The target is mycothiol acetyltransferase from Actinomycetes, with the sequence: MPIRIVEVAYDDERAQELRRQLNDDLDQRYAPLHAPAESDEVRAARAEALRTRPEEIVQTWLALDEGGAAAGHVILRRLGEEWELKRLVVTPAARRRGVGRALTAAVVDRARTDGAHRVILQTGAAQPESLALYTGAGFRPIPVYEPYAATMAGSLCFALDLD

The starting design is a 90-residue minibinder: MDVREIVKEAIEKFELDKIPFFAKFAIFKDPDDNVIVVIFYSQAKNNIDDDGGYFSEEVLKKIKPFLKELEKLIKDMGFDDVDFFIVEKN

Folding the sequences together gives this model.
Amino acid sequence: MPIRIVEVAYDDERAQELRRQLNDDLDQRYAPLHAPAESDEVRAARAEALRTRPEEIVQTWLALDEGGAAAGHVILRRLGEEWELKRLVVTPAARRRGVGRALTAAVVDRARTDGAHRVILQTGAAQPESLALYTGAGFRPIPVYEPYAATMAGSLCFALDLD
Amino acid sequence: MDVREIVKEAIEKFELDKIPFFAKFAIFKDPDDNVIVVIFYSQAKNNIDDDGGYFSEEVLKKIKPFLKELEKLIKDMGFDDVDFFIVEKN
Repeated sequence: MPIRIVEVAYDDERAQELRRQLNDDLDQRYAPLHAPAESDEVRAARAEALRTRPEEIVQTWLALDEGGAAAGHVILRRLGEEWELKRLVVTPAARRRGVGRALTAAVVDRARTDGAHRVILQTGAAQPESLALYTGAGFRPIPVYEPYAATMAGSLCFALDLD
Repeated sequence: MDVREIVKEAIEKFELDKIPFFAKFAIFKDPDDNVIVVIFYSQAKNNIDDDGGYFSEEVLKKIKPFLKELEKLIKDMGFDDVDFFIVEKN
């Protein structure tokens, strides 16, 4: 049976759970890299920069495994005039089956259909599997863009040109 | 012959391009030498019925033999594995 990639509401309970799991994983990876004396203002600015507003969401997708369980998640959102891939997560049980690549393909297909000239994304050095996924999908490095440039200058940003 | 041509020929052999729910395919080779076939379902149907997916049981019965044959053809080319995905578009 193929893995199904389905469009869901941003507030779908399974999508929310996968985003929570992603938050926990990223907190563990990046907590050692934050300055010990980091102020509350810096933390708040970073959290606001990472925030995704529901009105920005173009589409949320879930990957459903053969038993119908949620195995992956991704979002496409508008960031000003840009089209940004966000919140890509694949459960540990579903890794190494191409789920991340297929979710990325769904995002790119939707962006192209809606007239986007490129898809952009932000990630970090503590996510080497994400770097491999995106470069393998043809994404190329670009300068760090806002809101990440001001608050997370160590970010790694990429774009896939659609023209 | 590359994987894209094999998939295209297999789609024609099984006449799946005549089934209204198959619109296009994207085919990738990931870094681990696996093949990923992403099938975009572009037909608008009210197939949000009892299974929560967009495929009826009748459609699923037709797809299974095709996916098995396609997997065999891809592996016969020397690839270790193939993963199939269906993107259901509303």

The site combines the target's N-terminal segment, Met1 to Glu7, with the loop around Arg97 and Gly98 and the helix that follows it. In the starting complex, the binder's third strand pairs with the target's N-terminal strand, binder Phe84, Ile86 and Glu88 making backbone hydrogen bonds to target Ile3 and Ile5. Binder Phe85 and Val87 reach between that strand and the helix, while the binder's first two strands cover the helix from Arg101 to Asp109.

All structures and binding effects described here are computed predictions, and none has been measured. Each candidate is compared with its parent, the best design at that point.

The first candidate carries K24N and L60S, which leave predicted binding about where it was. Binder Lys24 gives up a salt bridge to target Asp109, and the small, polar Ser60 no longer rests against target Met1 as leucine did. Binder Phe55 meanwhile gains contact with target Arg4. Both lost interactions appear dispensable here, although the new one may compensate. The parent is retained.

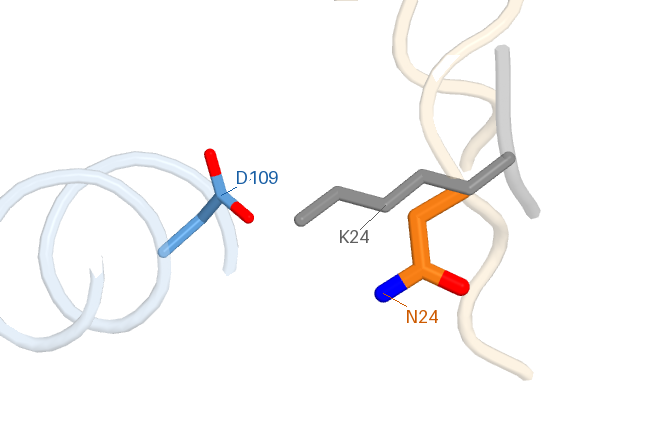
K24N is shown near target Asp109, with the old side chain in gray, the new one in orange and the target residue in blue. The close-ups each come from a single predicted structure, whose polar contacts are dashed; the description keeps to bonds found in a majority of the models.

With I36L and F84A, the binder is likely to bind far more loosely than the parent. Binder Ile36 originally lies against target Gly98 and Arg101, while binder Phe84 covers target Pro2 and bonds through its backbone to Ile3. The candidate cannot be placed reliably on the target, so its contacts are unknown. Removing a large ring from the pairing strand is a plausible cause, but I36L may contribute, and neither mutation is kept.

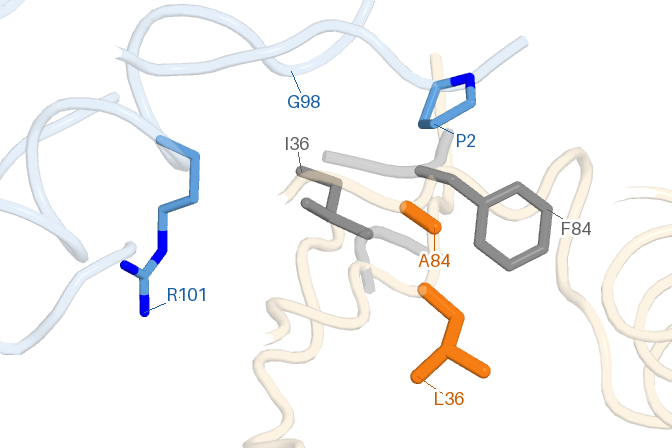
F84A and I36L are laid onto the earlier design's pose, beside target Pro2, Gly98 and Arg101.

The combination of L60S and D83I is predicted to make little difference and is set aside. Binder position 60 again loses target Met1, which binder Ile63 now meets. Binder Ile83 touches target Arg97 as the aspartate did, suggesting that a negative charge is not required there. On the binder's second strand, contact with the target passes from Ile36 and Val38 to Ile39 and Tyr41.

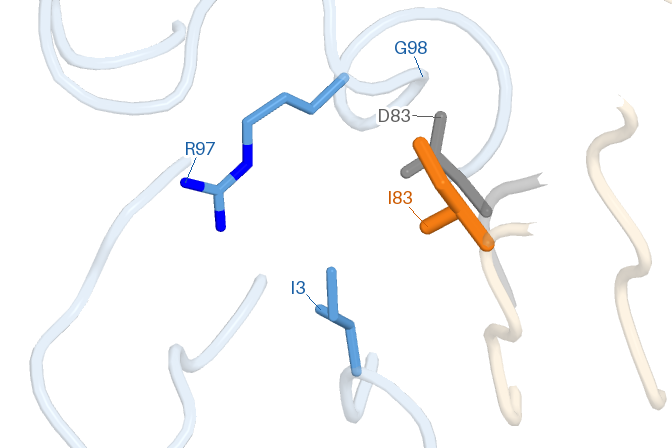
D83I is shown with target Ile3, Arg97 and Gly98.

Following K64T, the modelled complex is about as stable as before. Lys64, on the binder's second helix, only grazes target Met1, and threonine makes no lasting contact, so there is probably little to lose. The parent stands.

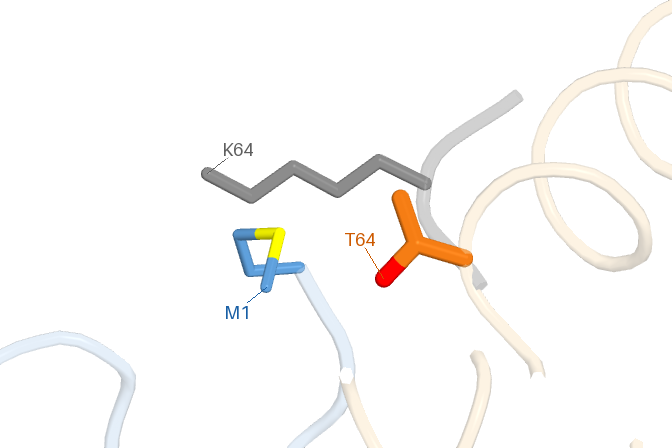
K64T is shown beside target Met1.

Compared with the parent, the candidate bearing F28L and F40G is predicted to bind much more weakly. Binder Phe28 spans target Arg101 and Ala105, whereas leucine reaches only Arg101. Binder Phe40 lies over target Ala105 and Asp109, and glycine loses both. The pair thus uncovers a small nonpolar patch on the target helix, and a flexible glycine may also destabilize the binder's sheet. Both mutations are discarded.

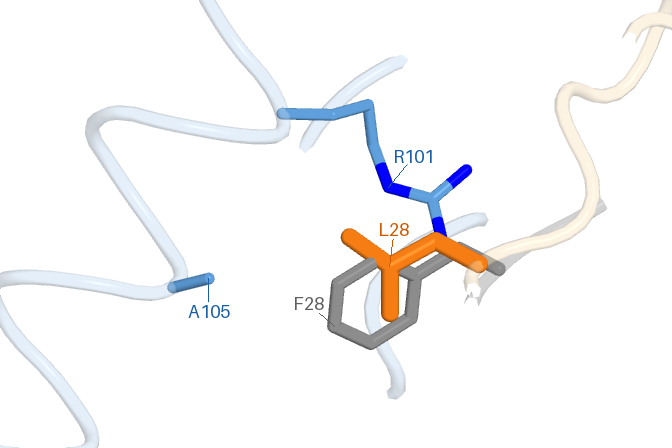
F28L is shown with target Arg101 and Ala105.

Carrying Y41F and K89R, the binder outperforms its parent in predicted binding. Binder Arg89 preserves the salt bridge that lysine made with target Asp109, and its guanidinium group may offer the carboxylate better hydrogen-bonding geometry. Binder position 41 has no stable target contact with or without its hydroxyl, so any effect there is probably indirect. The contributions cannot be separated, and both mutations pass into the new parent.

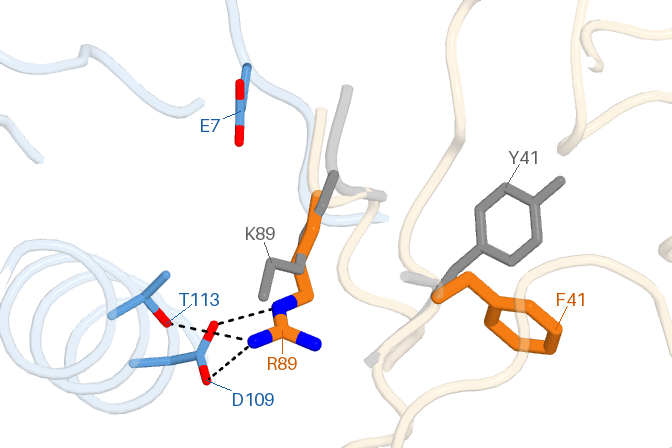
K89R and Y41F are shown with target Glu7, Asp109 and Thr113.

D83Y and E88M together leave the computed affinity essentially unchanged and are not adopted. Binder Tyr83 stays against target Arg97. Binder Met88 loses the glutamate's salt bridge to target Arg4 and its contact with Val6, but keeps the backbone hydrogen bond to Ile5. The main chain may therefore matter more than the side chain at position 88.

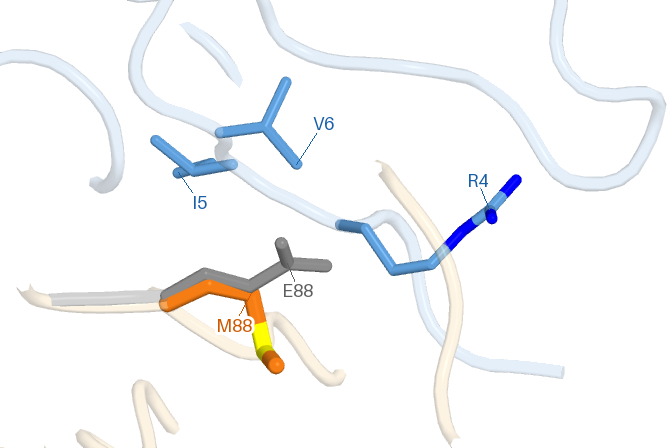
E88M is shown with target Arg4, Ile5 and Val6.

The candidate with F85T and V87W is likely a far looser binder than the parent. Binder Phe85 normally occupies a hydrophobic pocket formed by target Ile3, Ile5, Gly98, Val99 and Ala102, with binder Val87 alongside against target Ile5 and Ala106. No dependable binding arrangement emerges after mutation. Threonine probably underfills the pocket while tryptophan crowds its own site, though either change might suffice. The pair is rejected.

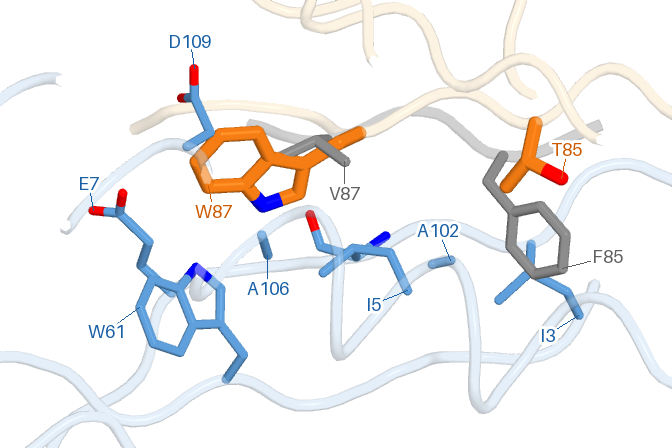
F85T and V87W are shown among target residues including Ile3, Ile5, Trp61, Ala102 and Ala106.

Pairing F28Y with F55W is expected to be neutral for binding. Binder Tyr28 keeps the ring's contacts with target Arg101 and Ala105, so the added hydroxyl seems tolerated in this setting. At binder loop position 55, tryptophan exchanges a contact with target Arg4 for one with Met1. The parent remains as it is.

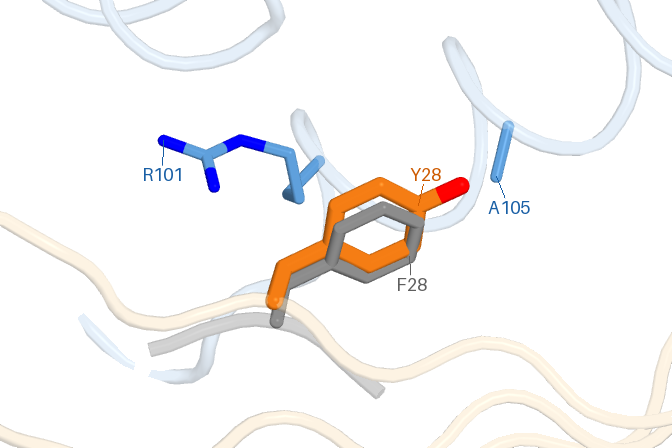
F28Y is shown with target Arg101 and Ala105.

After G53E, the complex is predicted to be more stable. Neither glycine nor glutamate at this binder loop position touches the target consistently, so the contacts do not explain the gain. Glutamate might restrict the loop's flexibility or favorably alter the charge presented to an arginine-rich site. The mutation joins Y41F and K89R in the parent.

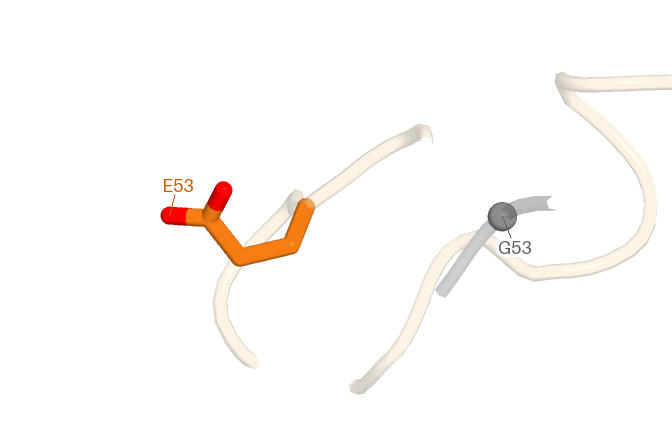
G53E is shown with the old binder laid onto the new pose and no target residue close enough to draw.

Set against this parent, the F84I and F85W candidate has weaker predicted binding. Binder Ile84 only brushes target Pro2 and Ile3, and the backbone hydrogen bond to Ile3 is lost. Binder Trp85 retains the pocket contacts, extends to target Arg4 and Ala63, and hydrogen bonds to the backbone of Arg97. Packing on the target helix also rearranges, with binder Ile39 gaining contacts as Phe28 and Ile36 lose some. The larger ring's added reach may come at the expense of strand pairing, although F84I could cause that loss itself. Neither is kept.

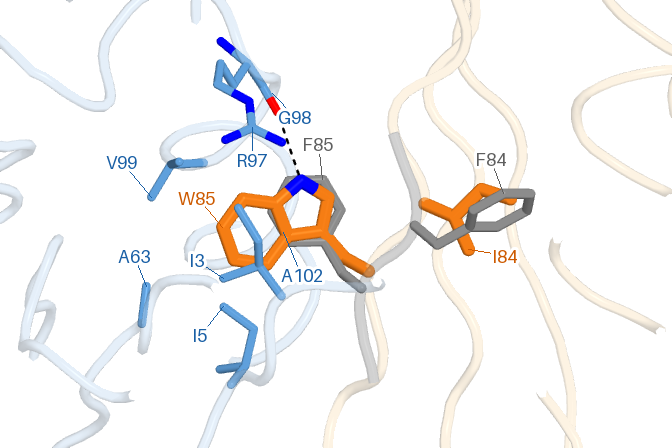
F85W and F84I are shown with target Ile3, Ile5, Ala63, Arg97, Gly98, Val99 and Ala102.

A binder carrying K24P and F28Y falls short of the parent in modelled binding and is dropped. Binder Pro24 loses the lysine's salt bridge to target Asp109, along with its unfavorable proximity to Arg112. Binder Tyr28 holds target Arg101 but not Ala105, and the binder's second-strand contacts move from Ile36 and Val38 to Ile39 and Phe41. Since earlier candidates tolerate both F28Y and the loss of this bridge, suspicion falls on proline, which lacks a backbone amide hydrogen and fits poorly in strands.

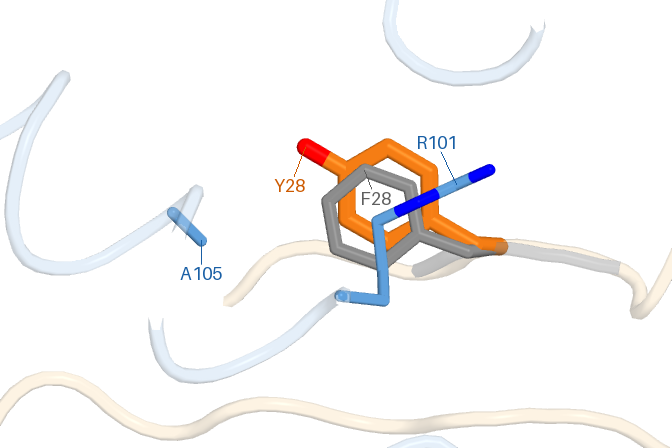
F28Y is shown beside target Arg101 and Ala105.

F21A and V37N give the binder a higher predicted affinity. Binder position 21 makes no persistent target contact in either form, and binder Asn37 only skims target Arg97 and Gly98, where valine had no stable contact. The binder as a whole shifts, however. Its Ile39 settles on target Ala102 and its Phe41 on target Ala105 and Asp109, while its Phe28 leaves target Ala105 and its Ile36 leaves target Gly98 and Arg101. The benefit plausibly comes from this reseating on the helix, though neither mutation can be credited alone. Both are carried into the new parent.

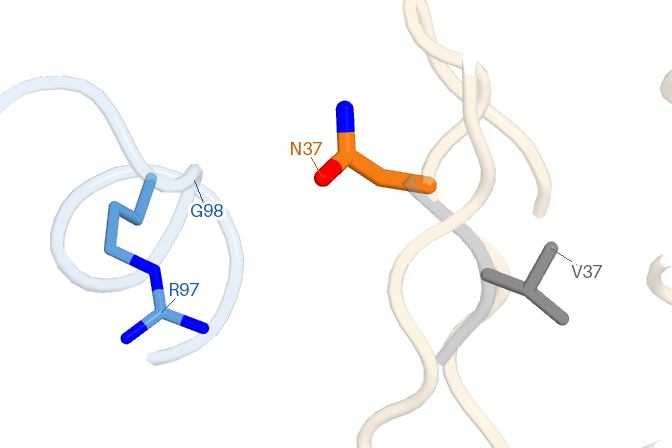
V37N is shown with target Arg97 and Gly98.

With V7S and F28Y, binding is likely looser than in the parent. Binder Phe28 now lies against target Gly98, Arg101 and Ala102, and tyrosine retains only Arg101. Other contacts reshuffle, with binder Leu60 and Lys64 replacing Ile63 and Leu67 at target Met1, and binder Asp83 forming a salt bridge to target Arg97. The hydroxyl may suit the shifted pose less well, or binder Ser7, which has no steady contact with the target, may weaken its own helix. The candidate is not retained.

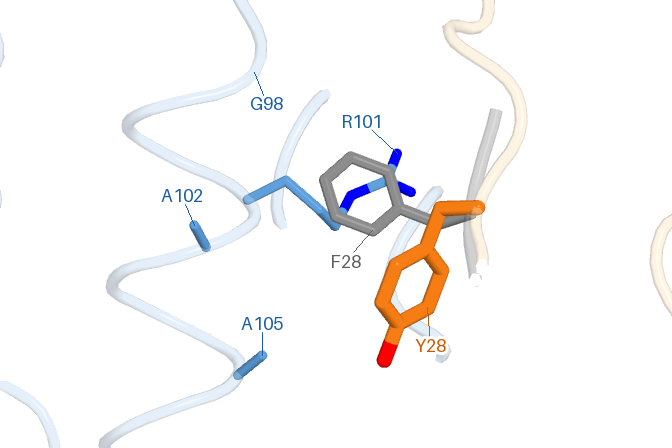
F28Y is shown with target Gly98, Arg101, Ala102 and Ala105.

S42L with Y54G is predicted to be neither a gain nor a setback. Binder position 42 stays out of regular contact, and binder Gly54 just reaches target Arg4, where this parent's tyrosine has no firm interaction. Binder Arg89 recovers a salt bridge to target Asp109 that the parent lacks, while binder Ile63 and Leu67 release target Met1. Such exchanges may roughly cancel, and the parent is unchanged.

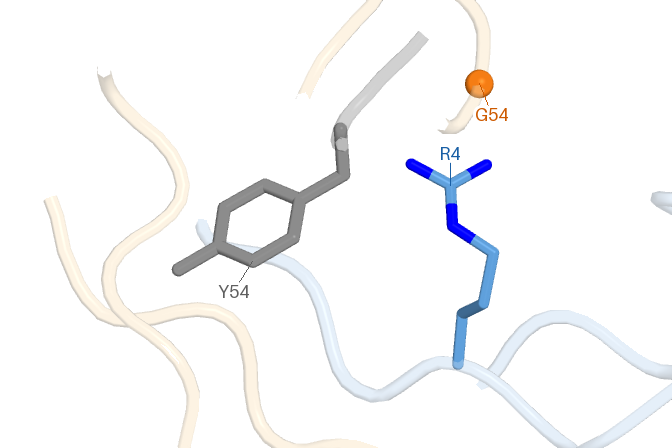
Y54G is shown near target Arg4, with the old binder laid onto the new pose.

Following Q43N and F84Y, the computed complex is less stable. Binder Asn43 loses the glutamine's marginal contact with target Asp109, whereas binder Tyr84 keeps both the packing on target Pro2 and the backbone bond to Ile3. Elsewhere, binder Leu67 leaves target Met1 and binder Asn90 loses a hydrogen bond to the backbone of target Glu7, although the bridge from binder Arg89 returns. These scattered changes offer no clear explanation, and both mutations are left behind.

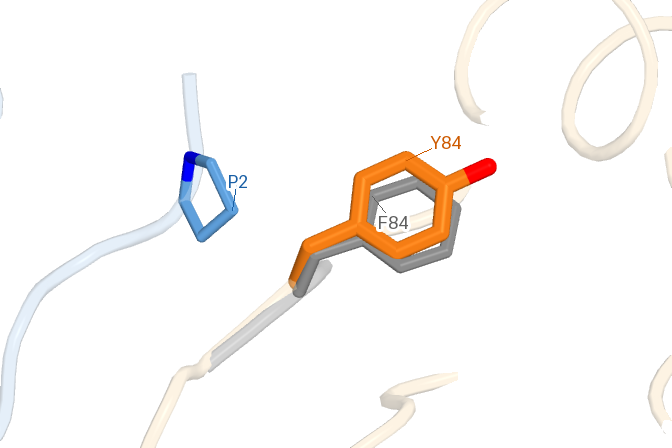
F84Y is shown against target Pro2.

Relative to the parent, the I39A and L67D candidate is expected to bind far more weakly. Binder Ala39 no longer reaches target Ala102. Binder Asp67 replaces the leucine's packing on target Met1 and Pro2 with a hydrogen bond to the Met1 backbone. That bond probably cannot repay the loss of nonpolar contact in two regions, especially given the cost of drawing a carboxylate out of water. The parent is kept.

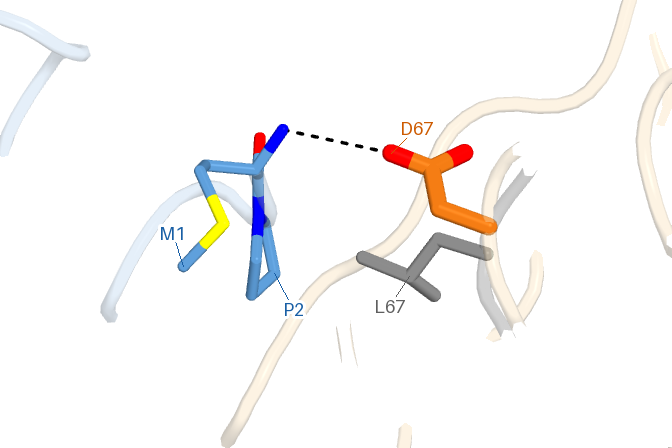
L67D is shown with target Met1 and Pro2.

Bearing F84W and V87L, the binder substantially underperforms the parent in predicted binding. Binder Trp84 covers target Met1 as well as Pro2 but loses the backbone bond to Ile3, and binder Ile63 and Leu67 lose their hold on the target's N-terminus. Binder Leu87 keeps the valine's contacts with target Ile5 and Ala106 and adds Asp109. The extra bulk may pry the paired strands apart and displace the binder's second helix. Neither mutation is adopted.

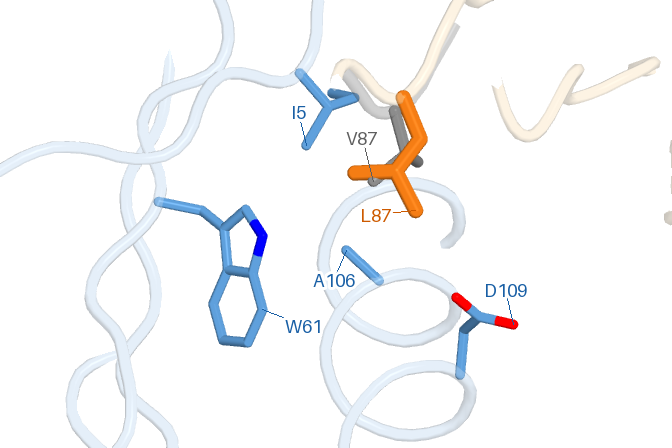
V87L is shown with target Ile5, Trp61, Ala106 and Asp109.

The best design overall combines F21A, V37N, Y41F, G53E and K89R. It is predicted to bind far better than the starting design, through a confidently modelled interface, and has the sequence: MDVREIVKEAIEKFELDKIPAFAKFAIFKDPDDNVINVIFFSQAKNNIDDDGEYFSEEVLKKIKPFLKELEKLIKDMGFDDVDFFIVERN

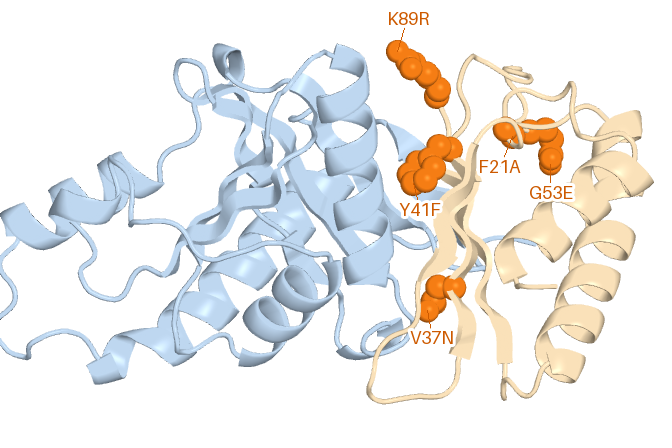
The final complex is shown with the target in pale blue, the binder in pale orange and the side chains that differ from the start as orange spheres.

For this target, the predictions favor a binder strand that pairs with target Ile3 and Ile5 through the backbone of binder positions 84, 86 and 88. Its side chains are best hydrophobic and closely sized: Phe84 against target Pro2, Phe85 in the pocket between target strand and helix, Ile86 over target Pro2 and Arg4, and Val87 against target Ile5 and Ala106. Every candidate altering binder Phe84, Phe85 or Val87 fares worse, although each carries two mutations.

Around that strand, the predictions favor large nonpolar side chains, with binder Phe28, Ile39 and Phe41 covering the target helix and binder Ile63 and Leu67 meeting the target's N-terminus. Salt bridges from binder Lys24 to target Asp109 and from binder Glu88 to target Arg4 complement the site but appear more negotiable, as do binder positions 60, 64 and 83. Positions with little direct contact also deserve attention, since changes there can improve predicted binding. The changes to avoid, on this evidence, are resizing the core residues of the pairing strand, placing glycine or proline in the sheet, and trading nonpolar packing on the target helix or N-terminus for a gap or a charge.